The target is (S)-2-haloacid dehalogenase 4A from Pseudomonadota, possibly a single domain of the enzyme. Its binding site comprises two beta strands and the helices and loops around them, and the starting design was a 63-residue minibinder with one strand and three helices.

Target sequence: MAEPRLAPAGSVAGQRGGLARLKAGHIIATLSNGNTSLLLNMAKYAGLPWDAILGAEAAQAYKPMPQAYLRTAELLDLPPERICLVAAHNGDLAAARRCGFKTAFITRPREFGPNQQTDLLAEQDWDWVARDLVELAGILGC

Starting binder: MKNGERRIILFDSGETIDLYYSLLSEKNKKKFREVEDTFSDEELFEILLELLKEDAEDEREAA

Predicted structure:
């Protein structure tokens, strides 16, 4: 309980809790086409514990170009197979897998929102499939 | 995690949006849902930042 809020117990057990569990066993970072400064400010206001803010600016290439993934692996000094992309869209995972990344598919990215018509089901045998980050953390042993 | 092999886990834009959305107040979740279909992921990040700031200000005033 690092930061009490209007509903501290319930909200801590949700997405924030899943992310914290993943961080305990792994380095966690964004891989986004958005601006680094924007994402950094968002992390500060939300209190999310990213180890790094990565994406198009760091890689000097936008997803889904292969350079976005391969340059990121070079920056991390890791072979692509030691890096896992978590996403809710099959196309994003396919692009990363073509570059050698491991893949984790989240089937329930939000409990609500607009009527989702795509990416309802896994289109490949992704390395991991989970409903949310709490389940993913469990699958990965966190 | 007892098995020891550490990987680096990267989160795609859509999953990152979903994370930040989940942390919004109910008032600001409703605001976000009203507009999310009309904007790109990058624009949605800007909207999320403003809503997160609003929630942080509200919480500070309530404390």
């Amino acid at each position: 309980m690092a930061e009490p809020r209007l509903a501290p117990a319930g909200s801590v057990a949700g997405q924030r809790g899943g992310l914290a569990r993943l961080k305990a066993g792994h380095i966690i970072a964004t891989l986004s086409n958005g601006n680094t400064s924007l994402l950094l400010n968002m992390a500060k206001y939300a209190g999310l514990p990213w180890d790094a803010i990565l994406g198009a600016e760091a890689a000097q290439a936008y997803k889904p170009m292969p350079q976005a993934y391969l340059r990121t692996a070079e920056l991390l000094d890791l072979p692509p197979e030691r890096i896992c992309l978590v996403a809710a869209h099959n196309g994003d995972l396919a692009a990363a897998r073509r570059c050698g990344f491991k893949t984790a598919f989240i089937t329930r990215p939000r409990e609500f929102g607009p009527n989702q018509q795509t990416d309802l089901l896994a289109e490949q045998d992704w390395d991991w499939v989970a409903r949310d980050l709490v389940e993913l953390a469990g699958i990965l042993g966190c | 995690m007892k098995n020891g092999e550490r990987r680096i886990i990267l989160f795609d834009s859509g999953e990152t949006i979903d994370l930040y959305y989940s942390l919004l107040s109910e008032k600001n979740k409703k605001k976000f849902r009203e507009v999310e279909d009309t904007f790109s992921d990058e624009e949605l990040f800007e909207i999320l930042l403003e809503l997160l700031k609003e929630d942080a200000e509200d919480e500070r005033e309530a404390a």

All structures and all changes in binding described here were predicted by computation, and none was checked experimentally.

The binder's strand lay between the target's strands, pairing with target Ile27 and Ala29 on one side and Cys84 and Val86 on the other. Its first and third helices covered a largely hydrophobic surface running from target Leu38 to Trp50. Substitutions were always made in the binder, each mutant being built on and compared with the current lead, initially the starting design.

The mutant L19N+R33K was computed to be unfavorable. Binder Leu19 had rested against target Gln15, Leu19, Leu48 and Trp50, and binder Arg33 against target Phe112. A polar asparagine may have suited that greasy patch poorly, but the mutant could not be placed reliably, so its contacts were unknown.

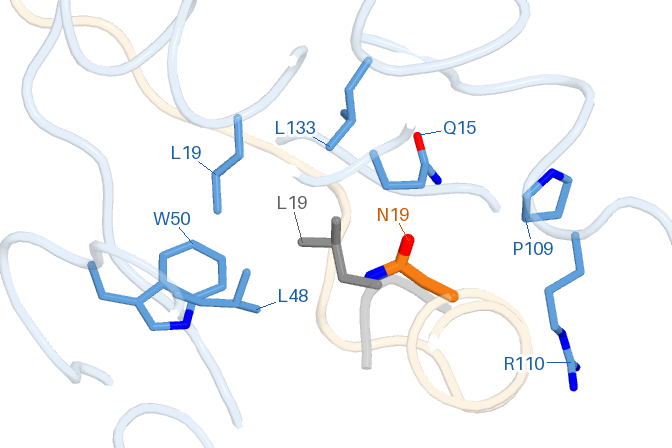
L19N, laid onto the earlier design's pose near target Leu19, Leu48 and Trp50, with the old side chain gray, the new one orange and target residues blue. Throughout, dashed lines are the polar contacts of just the one model drawn; only those that persist from model to model count as bonds in the text.

R7F+Y20M made little computed difference. Binder Phe7 kept arginine's contacts with target Arg82 and Trp128 and added Glu81 and Lys102. Binder Met20 still touched target Met42 and Ala46 but lacked tyrosine's hydrogen bonds to target Trp50 and the Ala43 backbone. Gains and losses may have cancelled, and neither substitution was kept.

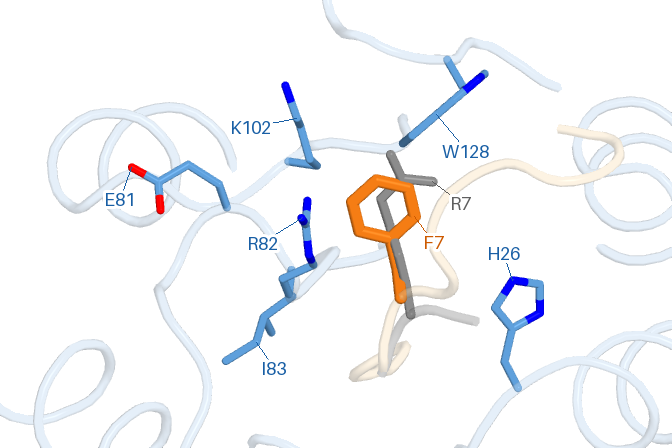
R7F beside target Glu81, Arg82, Lys102 and Trp128.

T16L was computed to be strongly favorable and became the current lead. The binder's threonine had only grazed target Thr30 and Trp50, whereas leucine packed against both. The longer, nonpolar side chain probably filled spare room beside the tryptophan ring, outweighing the loss of a hydrogen bond from binder Ser13 to target Ser32.

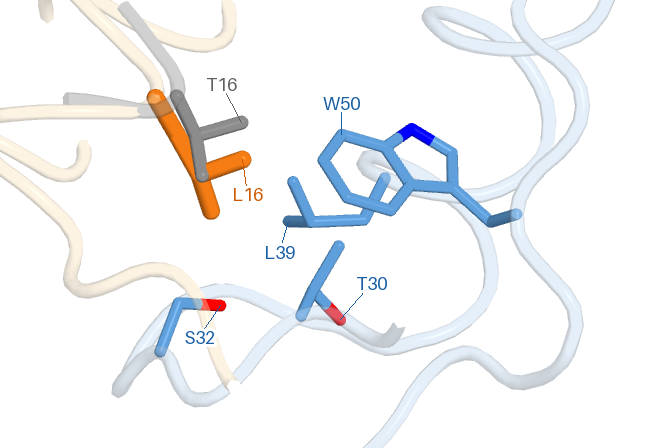
T16L with target Thr30, Ser32, Leu39 and Trp50.

For S13V+L19F, the computed effect was unfavorable. Binder Ser13 had sat loosely near target Ser32, Asn33 and Lys63, while valine leaned on target Trp50. Binder Phe19 retained only target Leu48, giving up Gln15, Trp50 and Leu133. A rigid ring may have fitted less well than leucine, though the valine could also have been responsible.

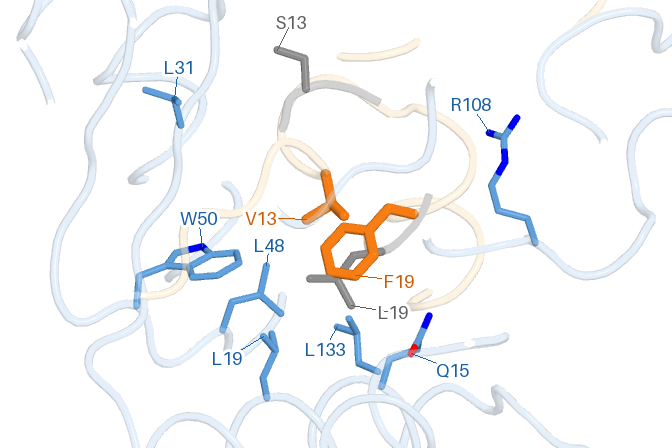
S13V+L19F among target Gln15, Leu31, Leu48, Trp50 and Leu133.

Y20W+A62E was computed to be very unfavorable. Binder Trp20 reached target Leu39 but lost Ala43 and Ala46, along with both of tyrosine's hydrogen bonds. Position 62 had no lasting target contact in either form. Since the earlier methionine mutant had tolerated losing those bonds, tryptophan's bulk seemed the likelier problem, although an indirect effect of Glu62 remained possible.

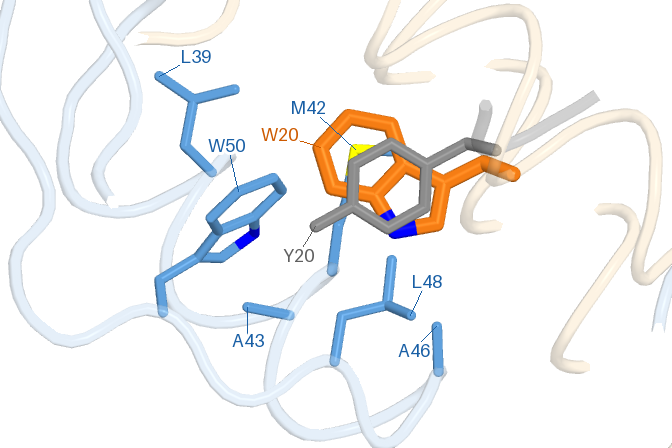
Y20W near target Leu39, Met42, Ala43, Ala46 and Trp50.

Computation also rated L23V unfavorable. Binder Leu23 had spanned target Val12, Arg16 and Leu48; valine kept Arg16 and picked up Ala46, and nearby binder Tyr20 lost its bond to the target's Ala43 backbone. The shorter side chain apparently could not cover the same hydrophobic surface.

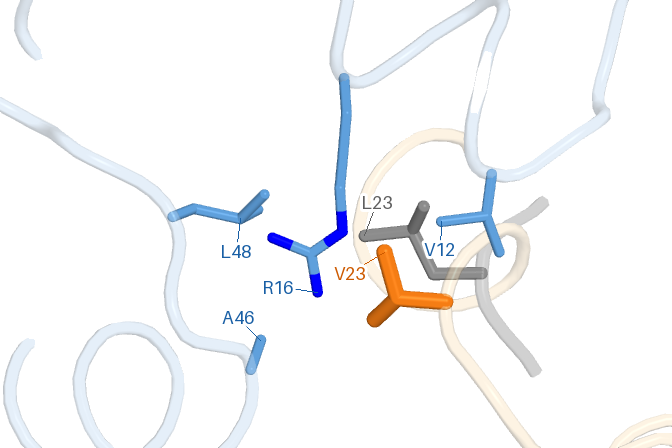
L23V with target Val12, Arg16, Ala46 and Leu48.

With K53L, the computed change was unfavorable. Both lysine and leucine lay against target Tyr45, so the local contacts did not explain the result. Lysine's flexible chain and charged tip may simply have suited this edge of the interface better.

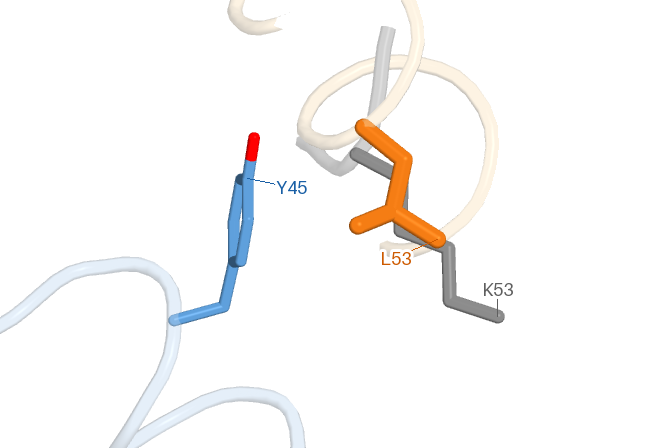
K53L next to target Tyr45.

F11I+G14M was computed to be highly unfavorable. Binder Ile11 preserved the strand pairing and still touched target Trp50 and Leu133, but no longer reached target Leu19, Ile28 or Val86 as phenylalanine had. Binder Met14 pressed against target His89, which glycine had scarcely approached. An underfilled core, crowding at position 14, or both could have accounted for the drop.

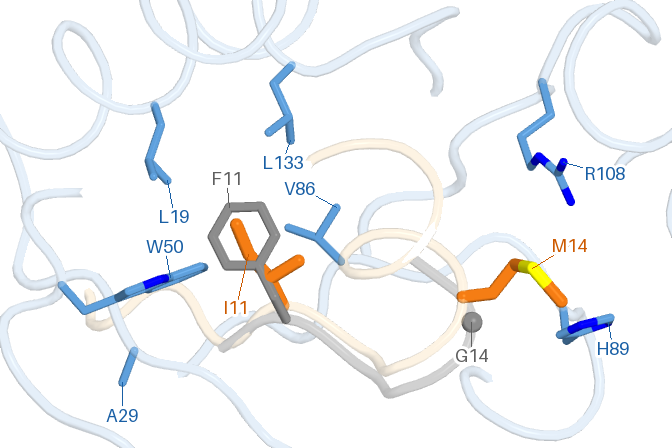
F11I+G14M among target Leu19, Trp50, Val86, His89 and Leu133.

A large unfavorable change was computed for D12L+E15K. Binder Leu12 occupied the same neighborhood as aspartate but lost the salt bridge to target Lys63 and the backbone bond to target Val86. Binder Lys15 exchanged target Val86 and Ala87 for Leu133. Leaving the target's lysine without its partner was a plausible cost, though this mutant could not separate the two substitutions.

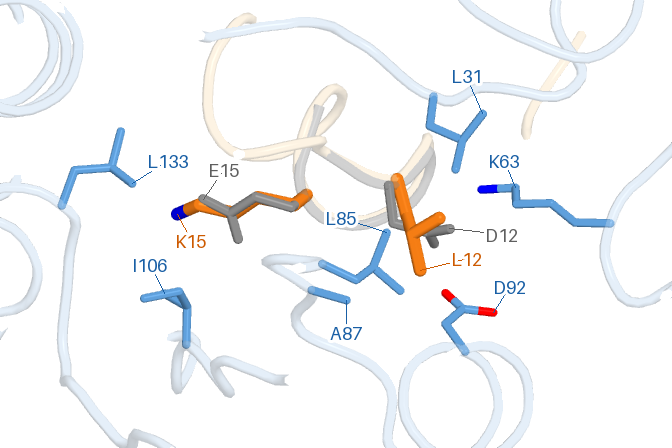
D12L+E15K with target Lys63, Leu85, Asp92, Ile106 and Leu133.

I9H+F45W came out as unfavorable in the computation. Binder His9 hydrogen-bonded to target His26 and touched Cys84 and Val86, but lost isoleucine's contact with target Leu22. Binder Trp45 kept target Leu38, Leu39 and Met42 while losing Ser32 and Gly34. Either a polar ring in the core or extra bulk on the helix might have offset the new bond.

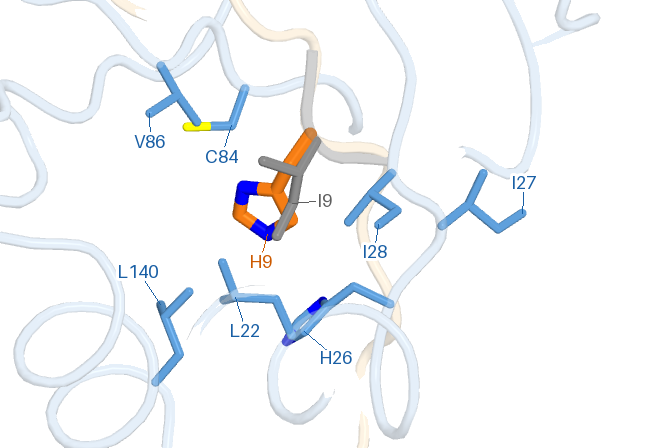
I9H near target Leu22, His26, Cys84 and Val86.

R7D was computed to be about neutral and was not kept. Binder Asp7 formed a salt bridge with target Arg82 and a backbone bond with target Ile27, replacing arginine's bond to His26 and its packing on Arg82 and Trp128. Tolerance of a full charge reversal suggested that this side chain mattered little.

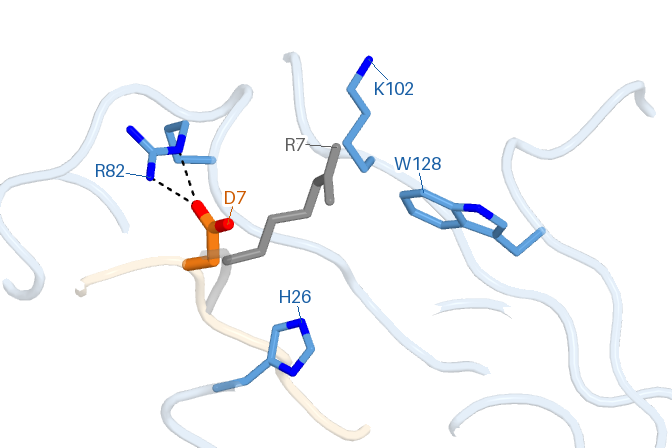
R7D beside target His26, Arg82, Lys102 and Trp128.

On its own, D12W was computed to be strongly unfavorable. The binder's tryptophan reached target Leu31 and Tyr69, hydrogen-bonded to target Asp92 and kept the backbone bond to Val86, yet the salt bridge to target Lys63 was gone. Both replacements of Asp12 had removed that bridge, suggesting that a compact acid suited this pocket despite the like charge of target Asp92.

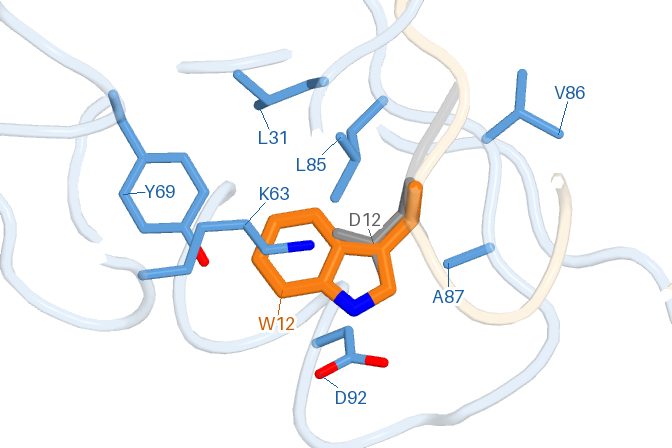
D12W among target Leu31, Lys63, Tyr69 and Asp92.

The computed outcome of L16Y+E46N was very unfavorable. Binder Leu16 had fitted against target Thr30 and Trp50, and binder Glu46 against target Leu38. No dependable binding arrangement emerged for the mutant, so overfilling of the leucine's space by tyrosine remained only a guess.

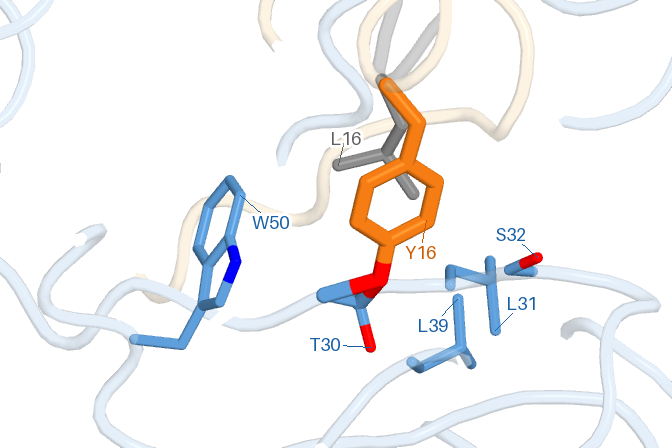
L16Y near target Thr30, Ser32, Leu39 and Trp50.

I8V+S13D was computed to be favorable, and both substitutions entered the current lead. Binder Val8 matched isoleucine's contacts with target Ile27, Leu76 and Leu78. Where serine had been only loosely engaged, binder Asp13 formed a salt bridge with target Lys63 and hydrogen bonds to target Ser32 and the Asn33 backbone. That polar network was the likelier source of the gain, although neither substitution was tested alone.

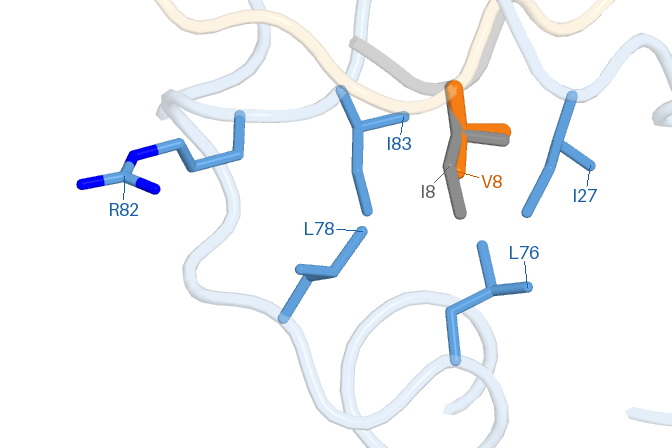
I8V with target Ile27, Leu76 and Leu78.

E15K by itself left computed binding essentially unchanged and was not adopted. The binder's lysine kept target Ile106 and traded Val86 for Leu133, so either long side chain seemed able to supply the packing. Although the lead had changed in between, this pointed to D12L as the main liability in D12L+E15K.

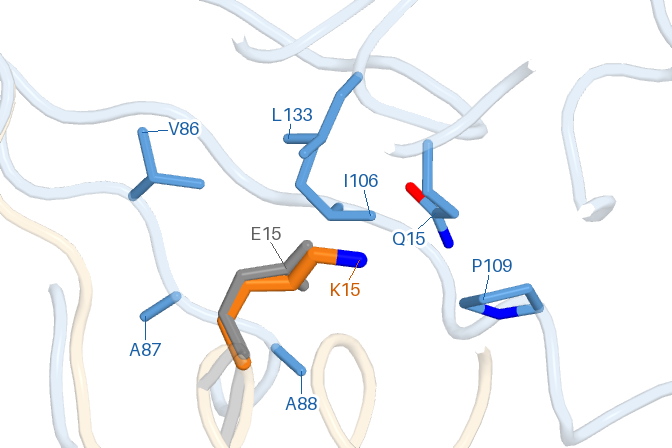
E15K near target Val86, Ile106 and Leu133.

E36V had no clear computed effect either, and the current lead stood. Binder Glu36 had touched target Pro114, while valine touched target Leu6 instead, apparently an even swap of peripheral contacts.

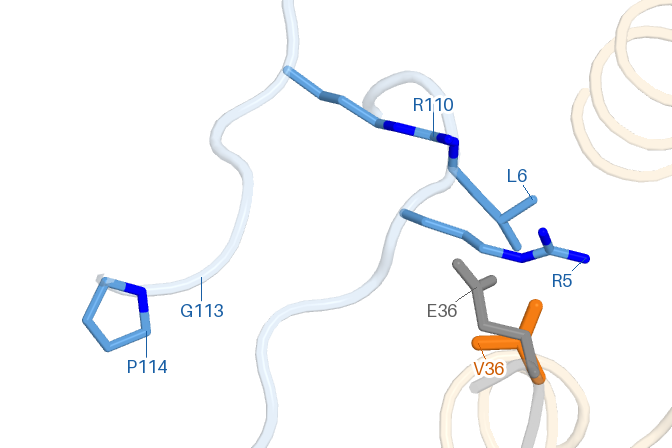
E36V with target Leu6, Arg110 and Pro114.

E5G+F45L was computed to be favorable and was carried forward. Binder Gly5 made a backbone hydrogen bond to target Arg82, which glutamate had hardly contacted. Binder Leu45 kept target Leu38 and Met42 but released Leu39. Elsewhere, binder Glu15 gained a salt bridge to target Arg108 and binder Glu42 met target Asn33. A more flexible loop or a smaller side chain may have let the binder settle, but their contributions could not be separated.

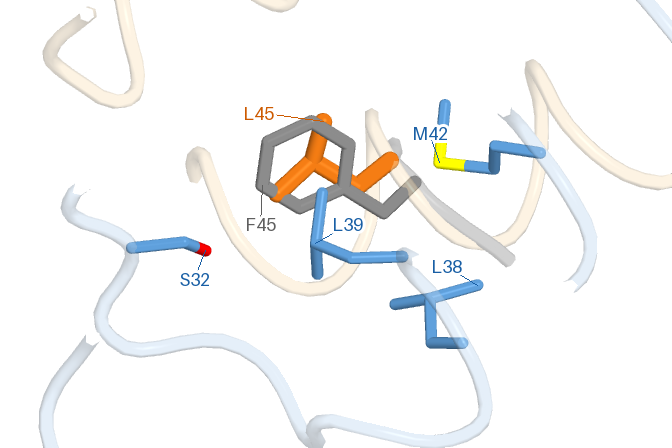
F45L beside target Ser32, Leu38, Leu39 and Met42.

The best design overall therefore carried E5G+I8V+S13D+T16L+F45L. It had a confidently modelled interface and was predicted to bind far better than the starting design.

Final binder: MKNGGRRVILFDDGELIDLYYSLLSEKNKKKFREVEDTFSDEELLEILLELLKEDAEDEREAA

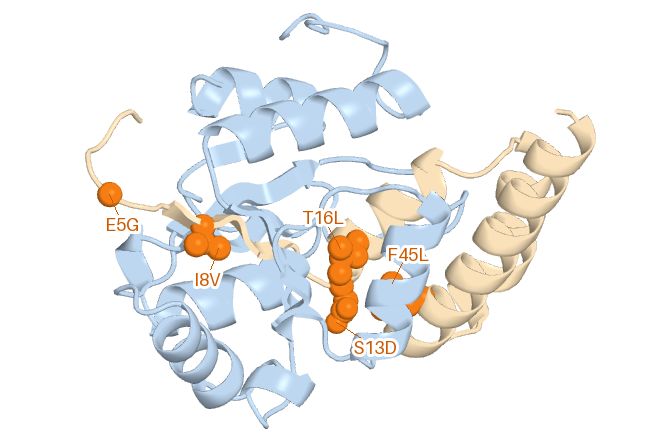
The whole final complex, with the target pale blue, the binder pale orange and side chains that differ from the start as orange spheres.

Taken together, the predictions favored a binder strand paired with both target strands, with hydrophobic side chains at binder positions 8 to 11, including phenylalanine at 11. Around target Leu48 and Trp50, they favored leucine at binder position 16, the clearest single gain, along with Leu19, Tyr20 and Leu23. Target Lys63 appeared to want acidic partners, binder Asp12 and probably Asp13. On the third helix, binder leucines 45, 48, 49 and 52 covered the surface around target Met42, and binder Lys53 was preferred to leucine beside target Tyr45. Binder positions 7, 15 and 36 tolerated changes of charge. The predictions argued against replacing Asp12 with a hydrophobic residue or shortening Leu23 and, less certainly because those substitutions came in pairs, against shrinking Phe11, putting polar groups at 9 or 19, or introducing larger rings at 16, 19, 20 or 45.